Side-chain swaps in a nanobody against an Asp23/Gls24 family protein

The starting design is a 120-residue nanobody modelled against an Asp23/Gls24 family envelope stress response protein from Streptosporangiales, possibly a single domain of it.

Target sequence: MSELAHEIAEVVRRCPDVADLSGGPFGTVATYLPGERVSGVALREDEVEVSVVVQPGRPLPEIADEVRAAVAPLVGDRPVNVHIGGIR

Starting nanobody: EVQLAESGGGLVEPGGSLRLSCAASGRTSIISIMGWGRQAPGKQRELVATITKTGTAFYVDSVKGRFTISRDNAKNTVYLQMNSLKPEDTAVYYCNAHITIGTILYIISWGQGTQVTVSS

Residues are numbered sequentially along each chain, without an antibody numbering scheme. The nanobody lies across the target helix that carries Glu66, Arg68 and Ala69. From CDR1, Ser32 and Ile33 meet this helix, as do Thr50, Thr52, Thr56 and Phe58 from CDR2. Framework residues Leu47 and Val60 cover target Pro73, while the nanobody's Arg45 forms a salt bridge with target Asp77. CDR3 reaches target Arg68 and Pro79.

All structures and outcomes here are computed by a structure prediction model rather than measured, so real binding may differ. Each round makes one or more swaps in the template, the best design so far, and is compared with it.

Round 1. Thr52→Asn changes a CDR2 residue that rests against target Glu66. The variant ranks far worse, and the model cannot place it with confidence. Both side chains are polar, so the likely issue is shape: compact, branched threonine may fit against the helix where asparagine does not.

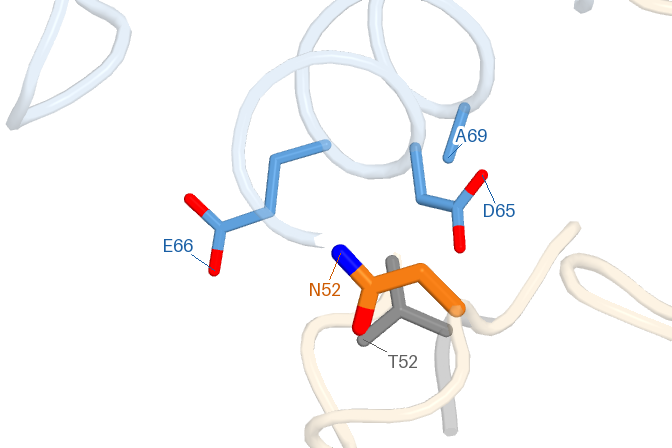
Thr52→Asn on the template's pose near target Asp65, Glu66 and Ala69, with the old side chain gray, the new one orange and target residues blue. In every panel, a dashed line is a polar contact in that particular model; the description keeps to bonds found in a majority of the models.

Round 2. In CDR3, Leu105 lies against target Arg68 and Pro79, and the swap is Leu105→Glu. This ranks far worse, with no reliable pose. A glutamate might seem a natural partner for arginine, but the site probably needs leucine's nonpolar bulk against the proline ring and the arginine's carbon chain.

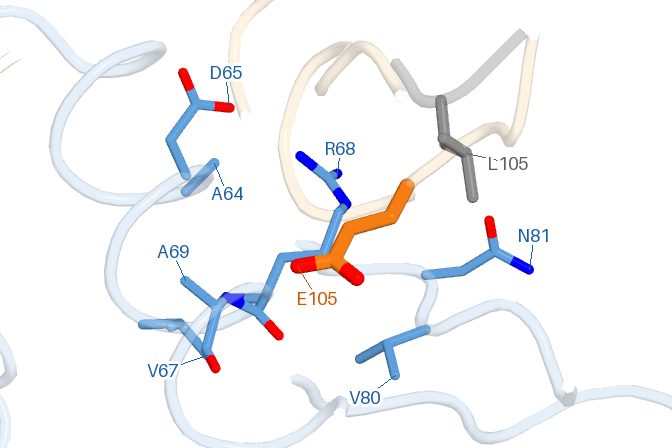
Leu105→Glu on the template's pose, near target Asp65, Arg68 and Val80.

Round 3. Ile104→Val shortens a CDR3 residue that has no consistent contact with the target. The design ranks better and becomes the template. Val104 now sits against target Pro79 and Asn81. Valine keeps the branching that suits an extended backbone, and its smaller size may let the loop settle alongside the target's strand.

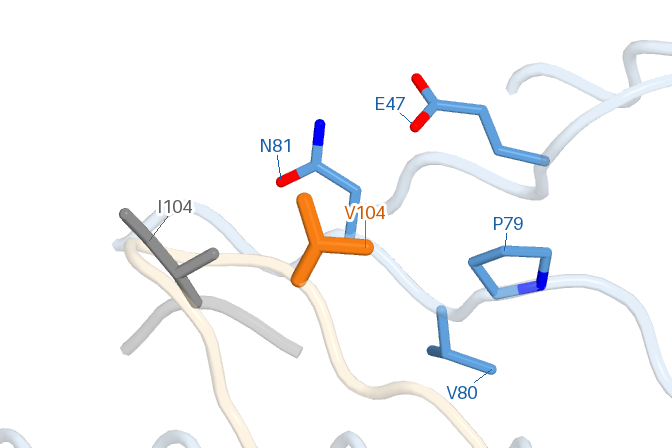
Ile104→Val near target Pro79, Val80 and Asn81, with the earlier binder overlaid on the variant's pose.

Round 4. His98, in CDR3, only grazes target Ala72. With His98→Asn the ranking is about the same, and the template stays. Asn98 makes no lasting contact, although the binder's Ile33 now touches target Asp65 and its Thr100 hydrogen-bonds to that residue. The histidine seems to contribute little.

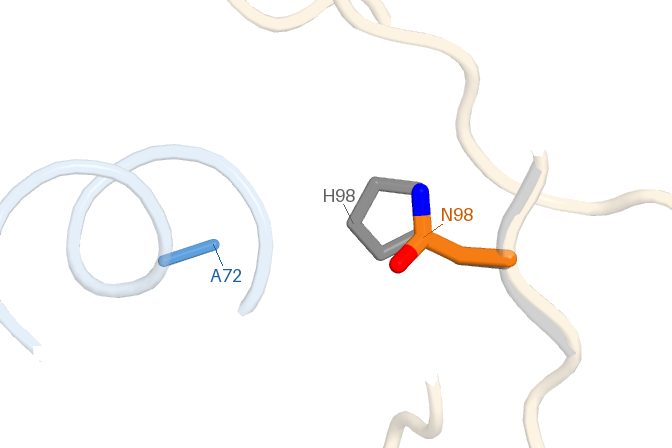
His98→Asn beside target Ala72.

Round 5. Thr100→Glu + Leu105→Val alters two CDR3 residues that lean on target Arg68. Leu105 also makes a backbone hydrogen bond with target Val80. The pair ranks far worse and yields no dependable pose. Glutamate could be repelled by nearby target Asp65, or valine could be too short to cover the arginine, but the effects cannot be separated.

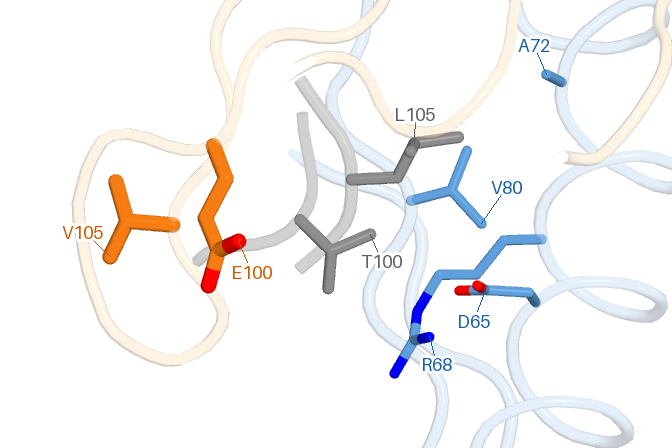
Thr100→Glu + Leu105→Val on the template's pose, near target Asp65, Arg68 and Val80.

Round 6. Phe58→Tyr adds a hydroxyl to a CDR2 ring lying on target Glu66, Ala69 and Ala70. The result ranks far worse, and its placement is uncertain. As the ring sits in this template, there may be no room or hydrogen-bonding partner for the hydroxyl.

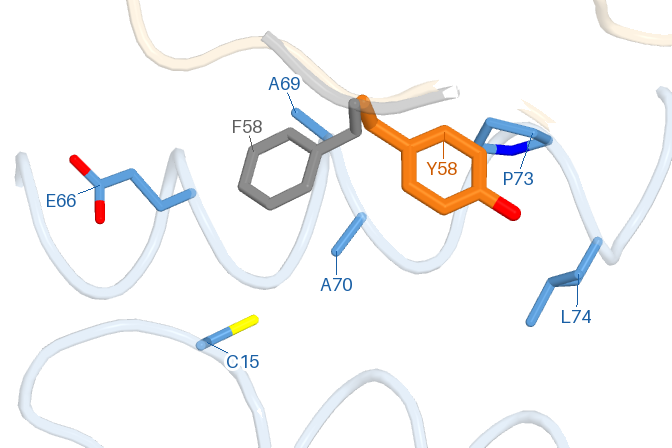
Phe58→Tyr on the template's pose, near target Glu66, Ala69 and Ala70.

Round 7. His98→Phe puts a larger, nonpolar ring where histidine brushes target Ala72. The ranking hardly moves, so the template is unchanged. Phe98 does rest on the alanine, but without evident benefit. Together with round 4, this suggests a tolerant position at the rim of the interface.

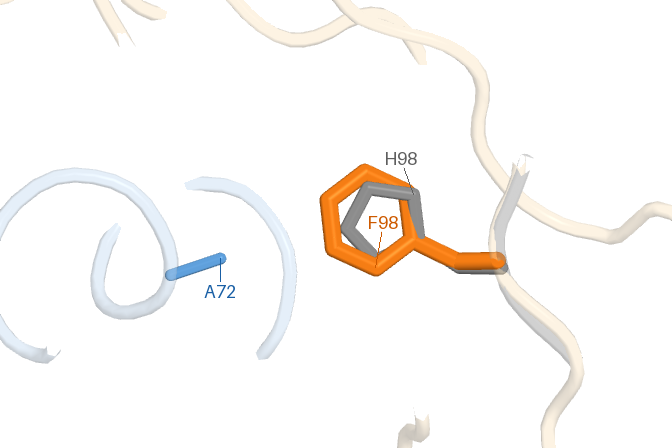
His98→Phe beside target Ala72.

Round 8. Thr100→Arg replaces a short side chain touching target Arg68 with a long, positive one. It ranks far worse. The pose shifts, and Arg100 finds no stable contact. The binder gains contacts elsewhere, including a salt bridge from its Arg45 to target Asp77, but its Thr103 loses hydrogen bonds to target Arg68, Asn81 and Val82. Bulk and like charge beside the target's arginine probably dislodge CDR3.

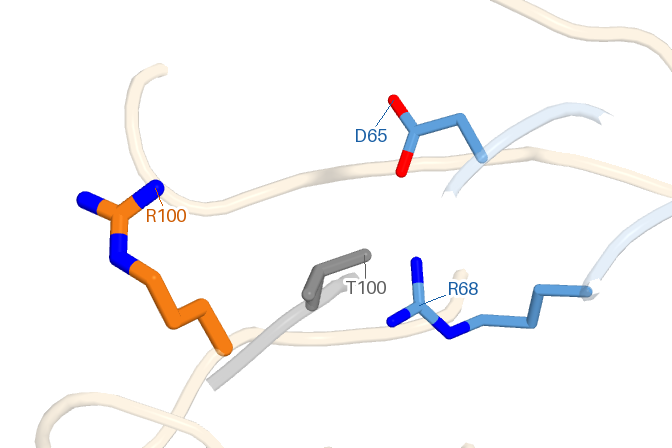
Thr100→Arg near target Asp65 and Arg68.

Round 9. Ile33→Val + Ile101→Val trims a CDR1 residue touching target Ala69 and a CDR3 residue with no regular target contact. Together they rank far worse. Val33 touches target Asp65 and Ala69, and Val101 remains out of contact. The binder's Thr103 again loses its hydrogen bonds to target Asn81 and Val82. That loss may explain the drop, though it cannot be assigned to either swap.

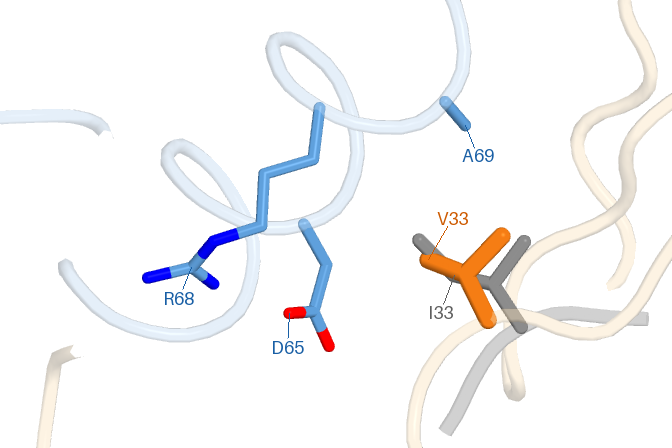
Ile33→Val near target Asp65, Arg68 and Ala69.

Round 10. Phe58→Asn exchanges the ring over target Glu66, Ala69 and Ala70 for a small amide. The variant ranks far worse, and no convincing pose emerges. Alanines offer a flat, nonpolar surface that asparagine presumably covers poorly.

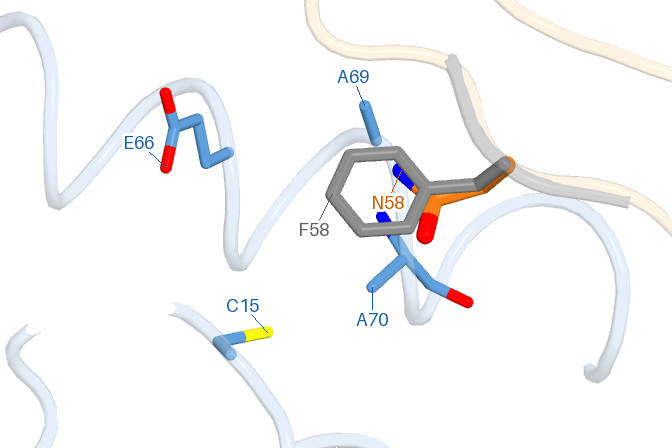
Phe58→Asn on the template's pose, near target Glu66, Ala69 and Ala70.

Round 11. Thr56, in CDR2, touches and hydrogen-bonds to target Glu66. The swap Thr56→Tyr ranks better and gives a new template. Tyr56 gives up the hydrogen bond but spans target Glu66 and Pro16. The binder's Phe58 trades target Glu66 for Val11, and its Thr52 and Thr100 gain contact with target Asp65. Aromatic rings pack well against proline, so the wider footprint is the likely benefit.

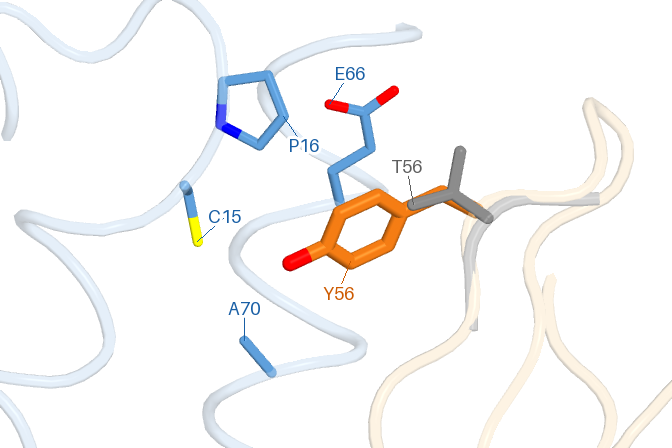
Thr56→Tyr near target Cys15, Pro16 and Glu66.

Round 12. Tyr56→Leu puts an aliphatic side chain in place of the ring on target Pro16 and Glu66. This design ranks far worse. Leu56 keeps only the glutamate contact, and the binder's Thr52, Thr54 and Phe58 lose target Asp65, Glu62 and Val11, respectively. Nonpolar character alone is apparently insufficient without tyrosine's reach.

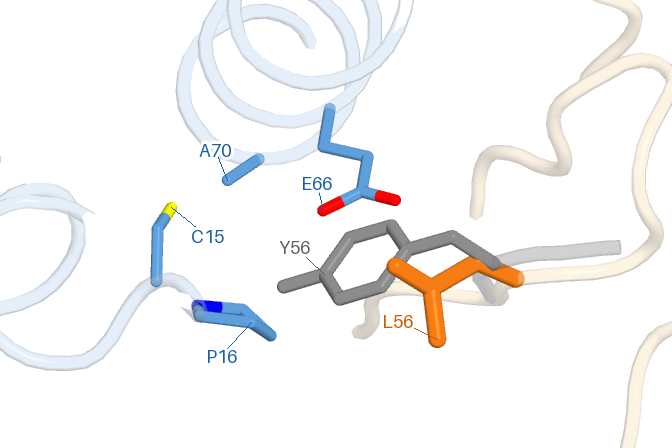
Tyr56→Leu near target Pro16 and Glu66.

Round 13. Val104→Gly removes the side chain resting on target Pro79 and Asn81. The outcome is a far worse ranking. Gly104 scarcely meets the asparagine, and the binder's Thr103 loses hydrogen bonds to target Arg68 and Asn81, although its Ser32 and His98 gain bonds to the arginine. Glycine probably sacrifices both packing and backbone stiffness.

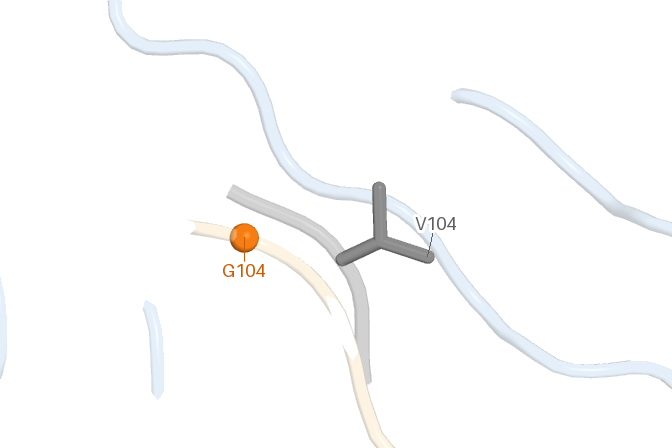
Val104→Gly with the earlier binder overlaid on the variant's pose and no target residue close enough to draw.

Round 14. Ile33→Leu + Thr100→Tyr changes two residues that touch target Arg68. Ile33 also meets target Ala69, and Thr100 hydrogen-bonds to target Asp65. The combination ranks far worse. Leu33 keeps the same partners, and Tyr100 both touches and hydrogen-bonds to target Asp65 and Arg68, while the binder's Ile107 loses target Asp77. These contacts do not explain the size of the drop, and neither swap can be singled out.

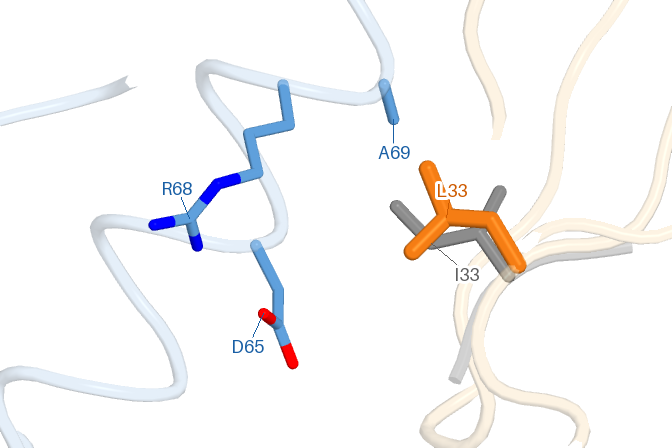
Ile33→Leu near target Asp65, Arg68 and Ala69.

Round 15. Ile33→Val, now alone, shortens the side chain on target Arg68 and Ala69. It ranks about level with the template, which stays. Val33 retains only the alanine contact, apparently at little cost. This points toward Ile101→Val or the pairing as the trouble in round 9, although the template has changed since then.

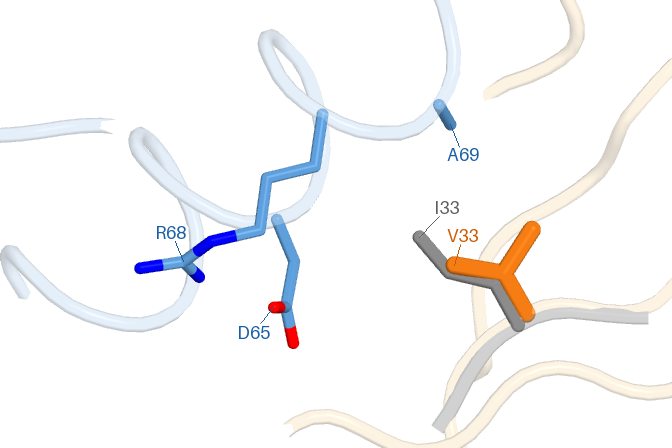
Ile33→Val near target Asp65, Arg68 and Ala69.

Round 16. Thr52 now lies against target Asp65 and Glu66. The swap Thr52→Glu ranks far worse, leaving the model without a trustworthy pose. As with asparagine, the larger side chain probably fits badly, and this one also brings negative charge to an acidic surface.

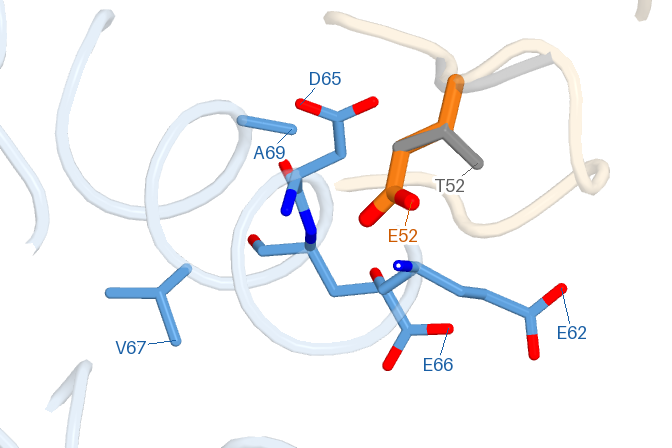
Thr52→Glu on the template's pose, near target Glu62, Asp65 and Glu66.

Round 17. Phe58→Met replaces the ring, which now covers target Val11, Ala70 and Pro73, with a flexible chain. The change ranks far worse. Met58 touches only target Ala69 and Ala70, and the binder's Thr100 loses its hydrogen bond to target Asp65. A broad, rigid ring seems necessary to span this patch.

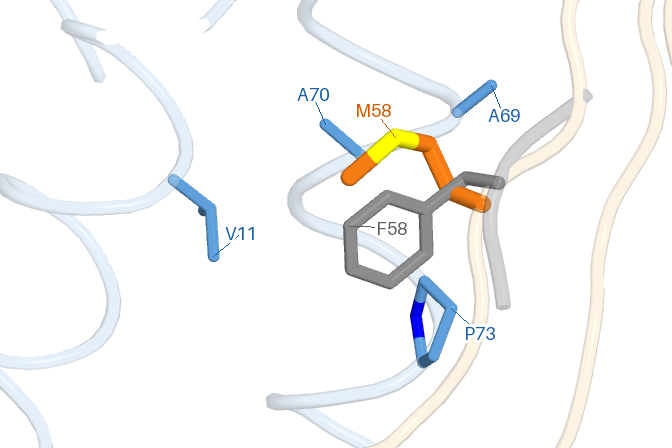
Phe58→Met near target Val11, Ala69, Ala70 and Pro73.

Round 18. Ile99→Thr + Gly102→Glu alters CDR3, where Ile99 has no persistent target contact and Gly102 just skims target Arg68. The pair ranks better and is carried forward as the template. Thr99 stays out of contact, Glu102 still only skims the arginine, and the binder's Thr100 loses its hydrogen bond to target Asp65. The contacts do not explain the gain. Loop shape or charge may help, but neither swap can be credited alone.

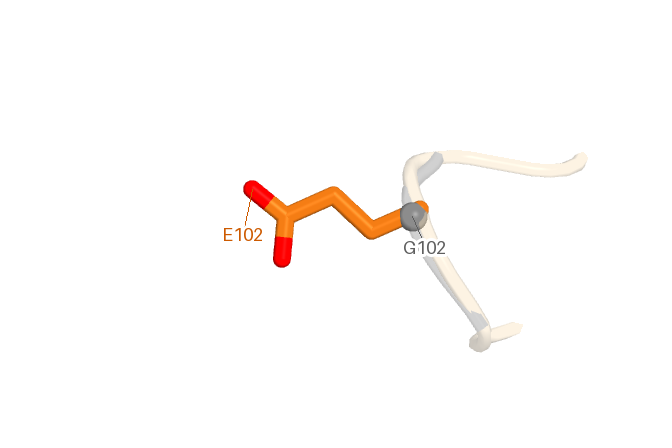
Gly102→Glu, with no target residue close enough to draw.

Round 19. Phe58→Tyr is tried again, with the ring now over target Val11, Ala70 and Pro73. The ranking is essentially unchanged, and the template keeps phenylalanine. Tyr58 touches the same residues. The ring's changed surroundings since round 11 may leave room for the hydroxyl, and the contrast with round 6 shows that a swap's effect can depend on its template.

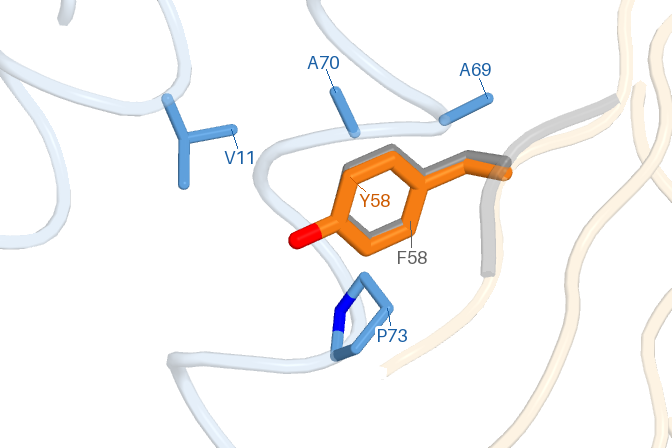
Phe58→Tyr near target Val11, Ala70 and Pro73.

The best design overall comes from round 18 and carries Thr56→Tyr + Ile99→Thr + Gly102→Glu + Ile104→Val. It ranks far better than the start, and its interface is predicted with confidence.

Final nanobody: EVQLAESGGGLVEPGGSLRLSCAASGRTSIISIMGWGRQAPGKQRELVATITKTGYAFYVDSVKGRFTISRDNAKNTVYLQMNSLKPEDTAVYYCNAHTTIETVLYIISWGQGTQVTVSS

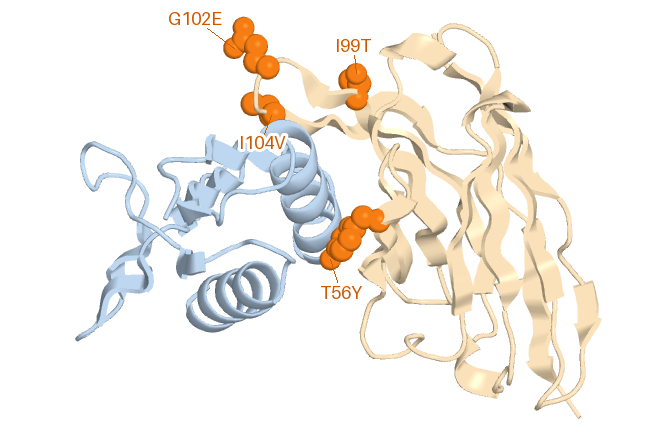
The whole final complex, with the target pale blue, the binder pale orange and the side chains that differ from the start as orange spheres.

On the target's helical face, the predictions favor broad rings alongside compact side chains. The binder's Tyr56 reaches target Pro16 and Glu66, and an aromatic residue at 58 covers target Val11, Ala70 and Pro73, with phenylalanine the more dependable choice. Small Thr52 suits the surface at target Asp65 and Glu66. The binder's Ile33, Leu47, Thr50 and Val60 complete the cover from target Arg68 to Pro73.

At the target's strand, the predictions favor a CDR3 that pairs backbone to backbone, Thr103 with target Val82 and Leu105 with target Val80. Small, branched Val104 suits target Pro79 and Asn81, while the binder's Thr100 and Leu105 rest on target Arg68. Binder position 98 tolerates some variety, and Thr99 with Glu102 is favored as a pair.

In the binder, the predictions argue against asparagine or glutamate at 52, leucine at 56, nonaromatic residues at 58, arginine at 100, glycine at 104 and glutamate at 105. They also disfavor changes that loosen Thr103's hydrogen bonds to the strand, even when new contacts appear elsewhere.